Shaping a nanobody for a GYD domain protein

The target is a GYD domain-containing protein from Chloroflexota, and the sequence used here may be just one domain of it. The site of interest combines helices, several strands and a nearby loop.

Target sequence: MTTYISFLSFTEQGIKTIKDLPARIAAGRQAFEGNGGKLLNYHLTLGSQDAVVVYEFPDDETAARMALAQAGIGNLRATAMRAFTEAEIPGILNGMP

Starting nanobody (VHH): QVQLVESGGGLVQAGGSLRLSCAVSGRTFNTYAVGWFRQAPGKEREFVATIRWSDGKPLYADSVKGRFTISRDTAKNMVFLQMNSLKIEDTALYYCAVFEPPGENGFLFFFAAIYWGQGTQVTVSS

Folding the sequences together gives this model.
Amino acid sequence: MTTYISFLSFTEQGIKTIKDLPARIAAGRQAFEGNGGKLLNYHLTLGSQDAVVVYEFPDDETAARMALAQAGIGNLRATAMRAFTEAEIPGILNGMP
Amino acid sequence: QVQLVESGGGLVQAGGSLRLSCAVSGRTFNTYAVGWFRQAPGKEREFVATIRWSDGKPLYADSVKGRFTISRDTAKNMVFLQMNSLKIEDTALYYCAVFEPPGENGFLFFFAAIYWGQGTQVTVSS
């Protein structure tokens, strides 16, 4: 499983119905699992982004497919990043020349 | 217009069972999931269970796993919640919800339109 971080900006409709957010998170968690992923964390944020999500997928192809499908939905903004866990850092450093 | 009607609530003793039903009419164009949420007095509405419409795969809150079973009948546009081994803390107004994301992937549920029923009261007595 490979870890990713995405920044989300709410749509106008999402802000108008913000009290539904807990229900959206619950449904999204099931949908992640249905696509071979896992939602690790959902954080509502202050500042330039509306939320930060941490999640896993089995590989970059699966994660890219999810990100591309989301990008095709118009005013929806999400920026995805491949992330390495604290536990993965030593292995990356050991590969340095 | 999507309309949700819950039924099957009532008064039951602790350890008992109830079966909730949700009839979905007005057929949504892109229903992905249907679920149950509940709200106890003075508390926020909380997730109980969802079922993915396409294949019937369930997801449960930890507090109800092993006691509650969600199921659906696609021919009748109905969703059911079988509640066994009921506890006093299960007392709440139970809502049916239909989720219509702009697409089927997990991110898109963060932007789903949600249609709520009026709720059905479940009261568990000692």

All structures and outcomes here are model predictions, untested by experiment. Numbering runs sequentially along each chain, without an antibody scheme. Every change is in the nanobody, whose binding loops are CDR1, CDR2 and CDR3. Each candidate is compared with the parent, the best design so far.

Problem: What does F29E+F107V+F111L, replacing phenylalanines in CDR1 and CDR3, do to the starting design?

Solution: It ranks lower. Neither design can be placed reliably on the target, so contacts cannot explain why.

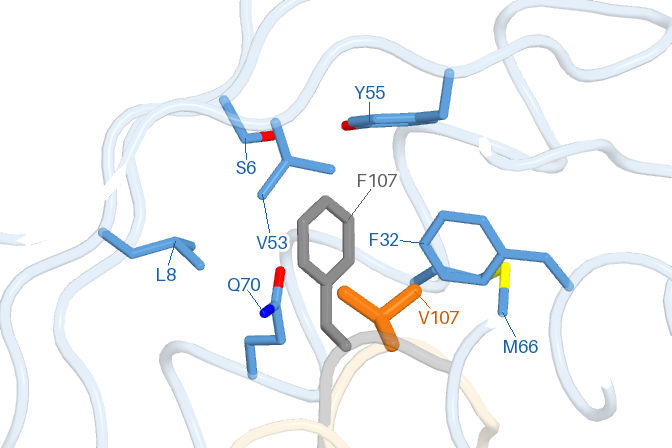
F107V, with the old side chain gray, the new one orange, and target residues including F32, Y55 and Q70 blue. Each close-up shows one of several predicted models, with close polar atoms joined by dashes; the discussion ignores those that don't recur across predictions.

Problem: How does F107L in CDR3 fare alone?

Solution: It outperforms the start in silico and becomes the parent. A credible binding arrangement emerges, with the leucine against target F32, Y55 and Q70. Its flexible, nonpolar side chain plausibly suits those aromatic rings.

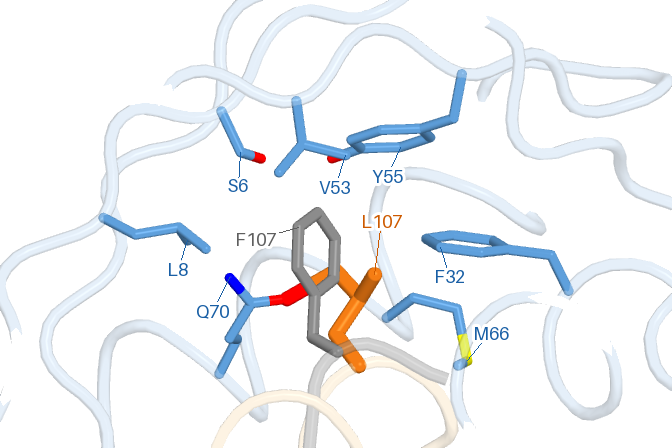
F107L among target F32, Y55 and Q70.

Problem: What comes of adding G106A+A113I in CDR3?

Solution: The predicted effect is positive, and both changes carry forward. Glycine only grazes target A31 and M66, whereas alanine rests on A31 and F32 and forms a backbone-to-backbone hydrogen bond with M66. Binder I113 has no steady partner. Elsewhere, binder L107 trades target Q70 for S6, while binder F111 and I114 reach target T11 and R24, respectively. Alanine may steady the loop, but either change could be responsible.

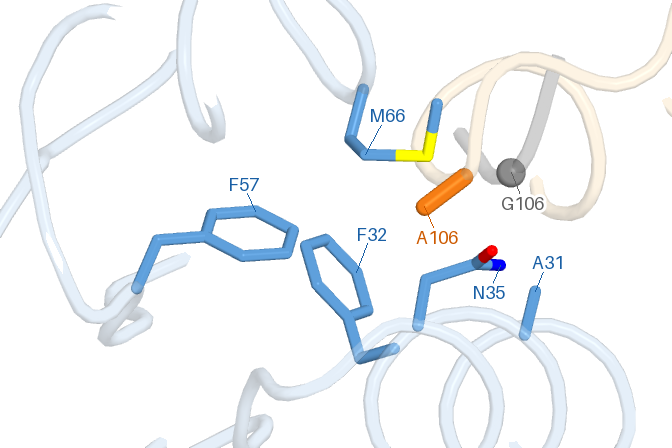
G106A beside target A31, F32 and M66.

Problem: What about Y32D+R52Y+A112P, a change in each CDR?

Solution: This candidate ranks far lower, with no dependable placement. In the parent, binder Y32 brushes target A31 and N35, binder R52 hydrogen-bonds to the target G34 backbone, and the binder A112 backbone bonds to target R24. Proline could distort that last arrangement, though its effect is not isolated.

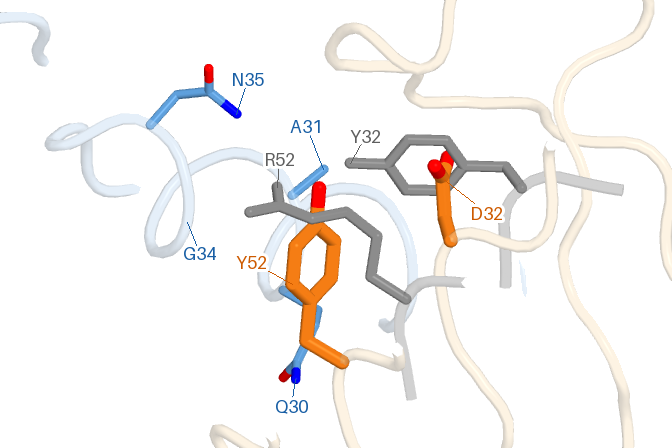
R52Y and Y32D near target Q30, A31, G34 and N35.

Problem: How does CDR3 respond to F110I+F111P+A112T?

Solution: Binding is predicted to weaken sharply, and the complex becomes uncertain. The parent's F110 fills a largely hydrophobic pocket of target L8, I25, G28, F32, L39, Y42 and V53, while its F111 lies on target L8, T11 and L76. Isoleucine may underfill the pocket, and the neighboring changes may bend the backbone away from target R24.

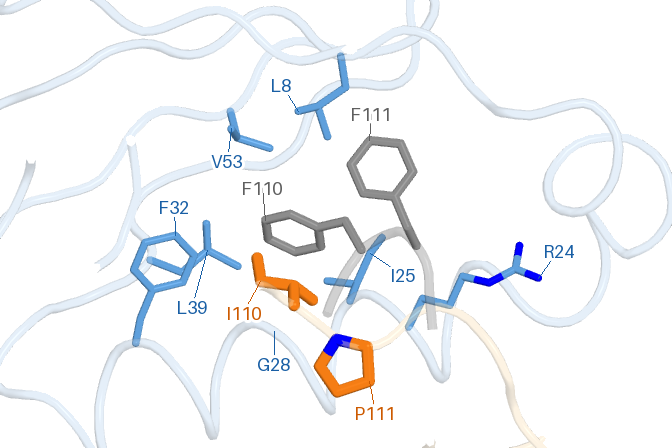
F110I and F111P overlaid on the parent's pose, with target L8, I25 and F32.

Problem: Where does A106G+L108F+F110L, also in CDR3, rank?

Solution: Far below the parent, without a trustworthy fit. It removes the methyl group facing target A31 and F32, enlarges the side chain on target I73 and L76, and shrinks the pocket residue. Hydrophobicity alone may be insufficient if the shapes do not match.

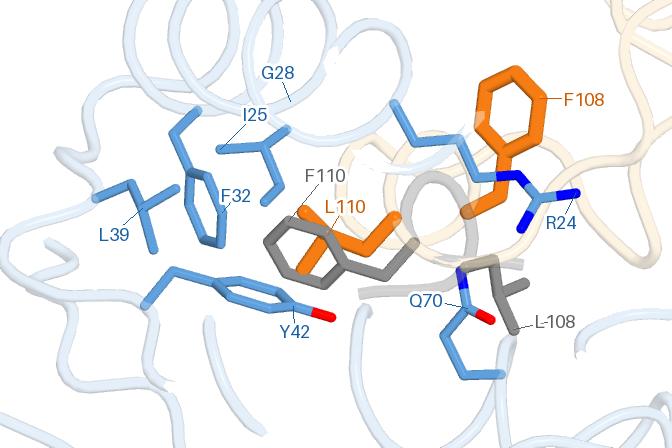
F110L and L108F with target I25, F32, Y42 and Q70.

Problem: What happens when A106F puts a ring in place of a methyl group?

Solution: The candidate underperforms in silico. The ring meets target F32, Y55, F57 and M66, but alanine's A31 contact and backbone hydrogen bond are gone. Binder F99 also leaves target A23, and binder N105 leaves target M66. The bulk seems to disturb how the loop sits.

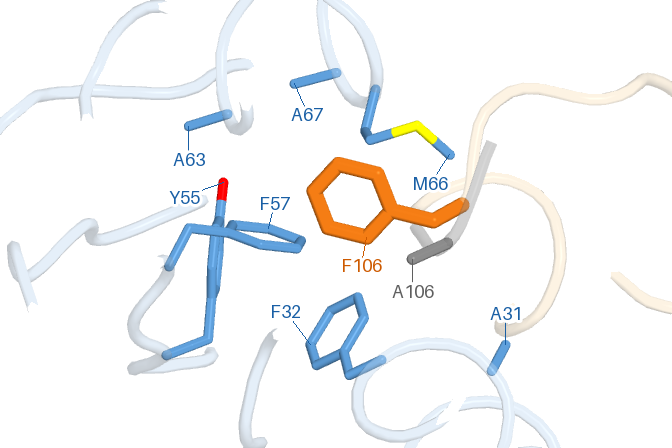
A106F among target F32, Y55, F57 and M66.

Problem: How do the more polar CDR3 side chains of A106Q+F109Y compare?

Solution: Their predicted effect is negative. Glutamine keeps target A31 and F32 and reaches N35 and F57, but lacks the M66 backbone bond. Binder F109 lies over target A27, G28 and A31, while tyrosine misses G28. The hydrogen bond from binder T50 to target Q30 also disappears. Again, position 106 may be crowded.

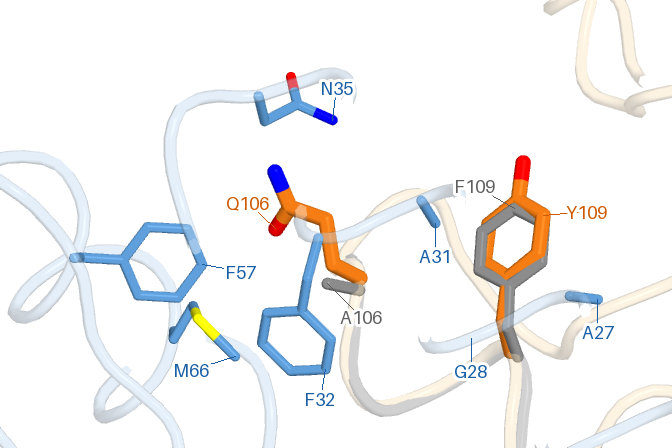
A106Q+F109Y beside target A27, A31, F32 and N35.

Problem: What follows from T50S+L108S+F110R, spanning CDR2 and CDR3?

Solution: A steep fall in rank, with no reliable complex. The parent uses these positions to bond to target Q30, cover I73 and L76, and fill the pocket. Burying arginine's charge among nonpolar residues is a likely cost, although both serines could contribute.

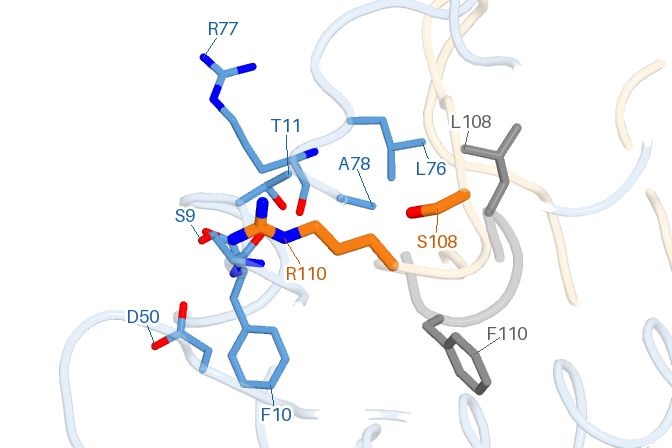
F110R and L108S overlaid on the parent's pose, with target F10, D50 and L76.

Problem: And L107R+F111V in CDR3?

Solution: It underperforms heavily in silico, leaving its position unresolved. The parent's L107 nestles among target S6, F32, Y55 and A67, where arginine would find no opposite charge. Valine also shortens the reach toward target L8, T11 and L76, so the cause may be shared.

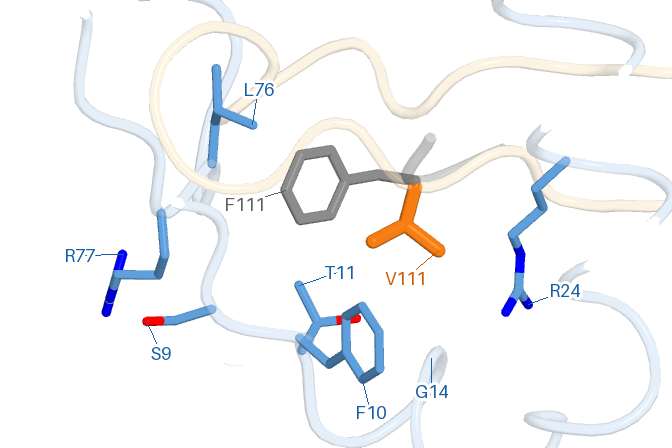
F111V overlaid on the parent's pose, near target T11, R24 and L76.

Problem: What if A106G+L107F restores two starting residues?

Solution: The predicted effect is about neutral, and the parent stays. Glycine makes only glancing contacts, while phenylalanine keeps target S6, F32 and Y55 and exchanges A67 for L8 and M66. Binder F47 and L59 gain contacts on the target helix as binder T50 and R52 lose theirs, perhaps balancing out. This candidate differs from the start only by A113I, suggesting that isoleucine matters more than its contacts imply.

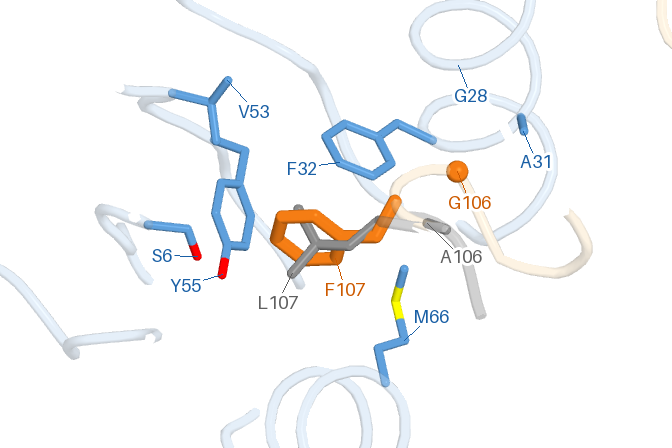
L107F and A106G with target S6, F32, Y55 and M66.

Problem: How does F99H+L107N+F109S, making CDR3 more polar, turn out?

Solution: It is predicted to weaken binding greatly, and no convincing arrangement remains. The parent's F99 covers target A23 and A27, its L107 meets target F32 and Y55, and its F109 spans target A27, G28 and A31. Polar replacements probably cover these mostly nonpolar surfaces poorly.

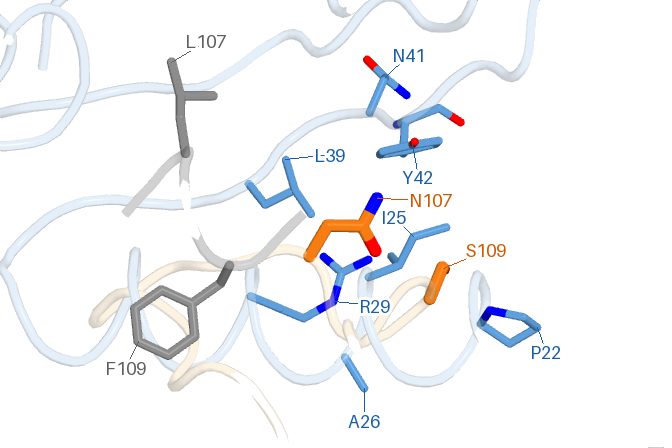
L107N and F109S overlaid on the parent's pose, with target I25, R29 and Y42.

Problem: What does F109D do by itself?

Solution: It ranks far lower and cannot be positioned with confidence. The small target residues A27, G28 and A31 form a flat stretch of helix for the parent's ring. Aspartate offers less surface and a charge this patch cannot compensate, which likely explains the loss.

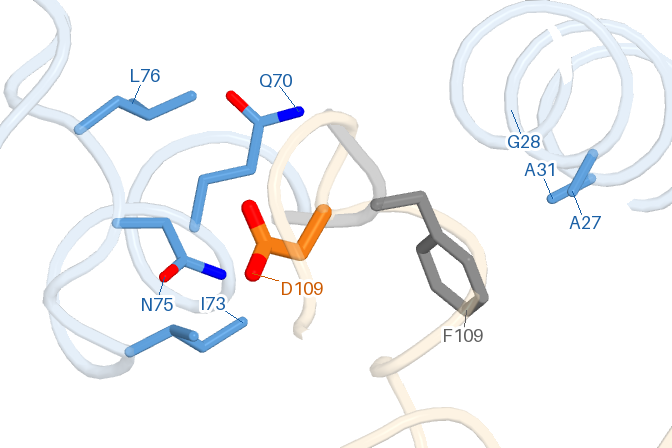
F109D with target A27, G28 and A31.

Problem: Where does F109Y+F111N leave the design?

Solution: It underperforms in silico, and the nanobody shifts. Tyrosine touches target A31 and M66, leaving A27 and G28. Asparagine gives up target L8 and T11 and hydrogen-bonds to the backbones of N75 and L76. Other bonds form too, but binder A106 loses target A31 and F32, and binder T50 loses target Q30. The new bonds apparently do not repay those losses.

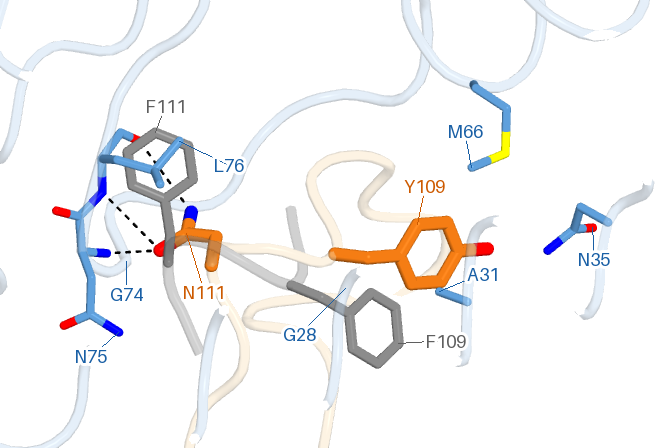
F111N and F109Y near target A31, M66, N75 and L76.

Problem: What is the effect of G103S+A106G, which removes one CDR3 glycine and adds another?

Solution: Binding is predicted to weaken. Binder position 103 loses its light touch on target I73, and position 106 loses target A31, F32 and M66. The bond from binder T50 to target Q30 goes too. Since glycine at 106 is tolerated alongside L107F, its effect may depend on its neighbors, or serine may be responsible.

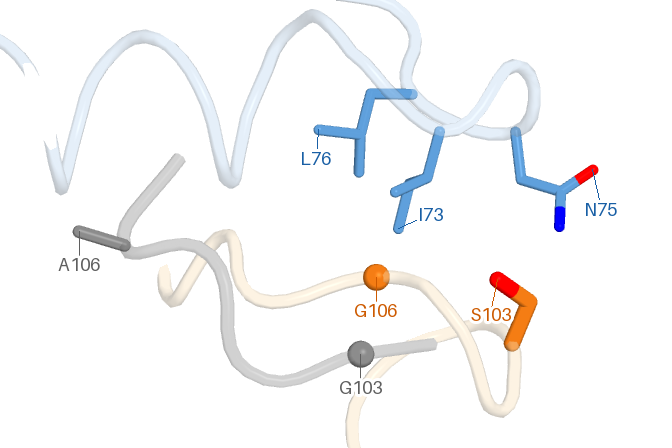
A106G and G103S, with the old binder overlaid on the new pose, near target I73, N75 and L76.

Problem: How does Y32F+G103A+F110D fare across CDR1 and CDR3?

Solution: The predicted effect is strongly negative, with no settled placement. Binder Y32 and G103 only skim the target in the parent, while F110 sits deep in the hydrophobic pocket. A short, charged aspartate there is the likeliest cause.

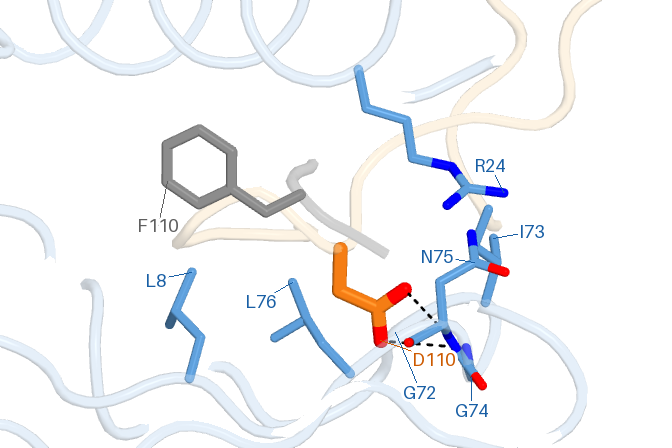
F110D with target L8, R24, I73 and L76.

Problem: What does T28I+L108E+F111G do in the same two loops?

Solution: It ranks far higher and becomes the parent. Glutamate exchanges leucine's contacts with target I73 and L76 for a hydrogen bond to Q70. Glycine gives up the ring's packing and just brushes target R24, N75 and L76, while binder I28, like threonine before it, has no steady contact. Binder F47 gains target A27 and Q30, and binder K57 bonds to target N35, as the bonds from binder T50 and R52 disappear. A polar partner for Q70 and a more flexible loop may let the nanobody settle better, but no single change can take the credit.

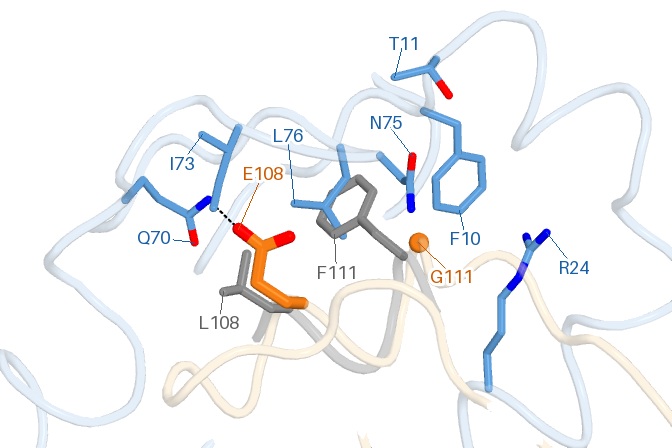
F111G and L108E among target R24, Q70, N75 and L76.

Problem: How does this parent respond to L107I+I113A in CDR3?

Solution: The candidate underperforms by a wide margin in silico, and its placement is unreliable. Isoleucine branches closer to the backbone than leucine and may fit poorly against target F32 and Y55. Alanine also trims binder I113, which now rests on target Q13. Either change could matter.

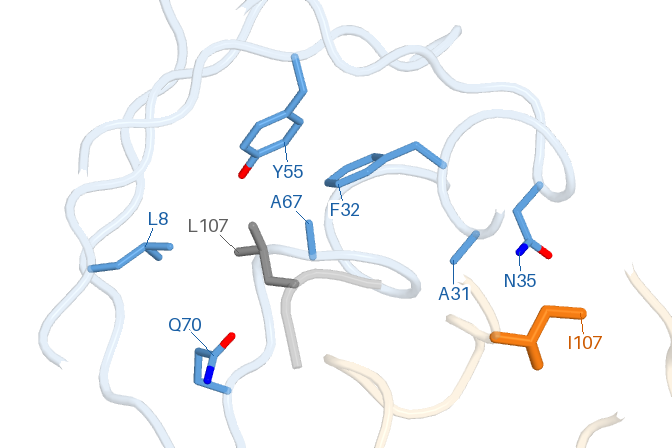
L107I overlaid on the parent's pose, beside target F32, Y55 and A67.

Problem: What happens with F109P alone?

Solution: Predicted binding weakens greatly, with no well-defined complex. Proline removes the ring over target A27, G28 and A31 and constrains the backbone beside binder F110, both plausible costs.

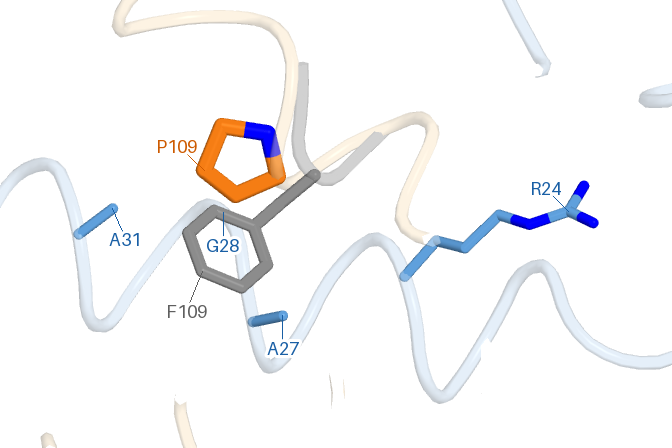
F109P beside target R24, A27, G28 and A31.

The best design overall carries T28I+G106A+F107L+L108E+F111G+A113I. It ranks far higher than the start, and its interface is predicted with moderate confidence.

Final sequence: QVQLVESGGGLVQAGGSLRLSCAVSGRIFNTYAVGWFRQAPGKEREFVATIRWSDGKPLYADSVKGRFTISRDTAKNMVFLQMNSLKIEDTALYYCAVFEPPGENALEFFGAIIYWGQGTQVTVSS

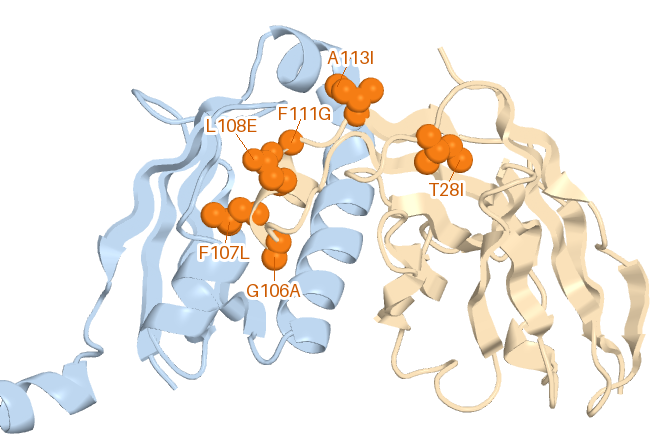
The whole final complex, with the target pale blue, the binder pale orange, and side chains that differ from the start as orange spheres.

For this target, the predictions favor a CDR3 with a closely fitted hydrophobic center. Binder F110 fills the pocket between helix and strands, and binder F109 covers target A27, G28 and A31. Every candidate replacing either ranks lower, though only 109 is changed alone. Binder position 107 suits leucine against target F32 and Y55, with phenylalanine tolerated in one setting. Position 106 suits alanine, small enough to preserve the backbone bond to target M66.

Around that center, the predictions favor binder E108 bonding to target Q70 and a compact G111, supported only as a set with I28, along with I113 against target Q13. The binder's framework residues F37, F47 and W116 add contacts along the target helix. The changes to avoid, by the same predictions, are charge or proline in the hydrophobic center, bulk at 106, and new hydrogen bonds gained at the expense of that central packing.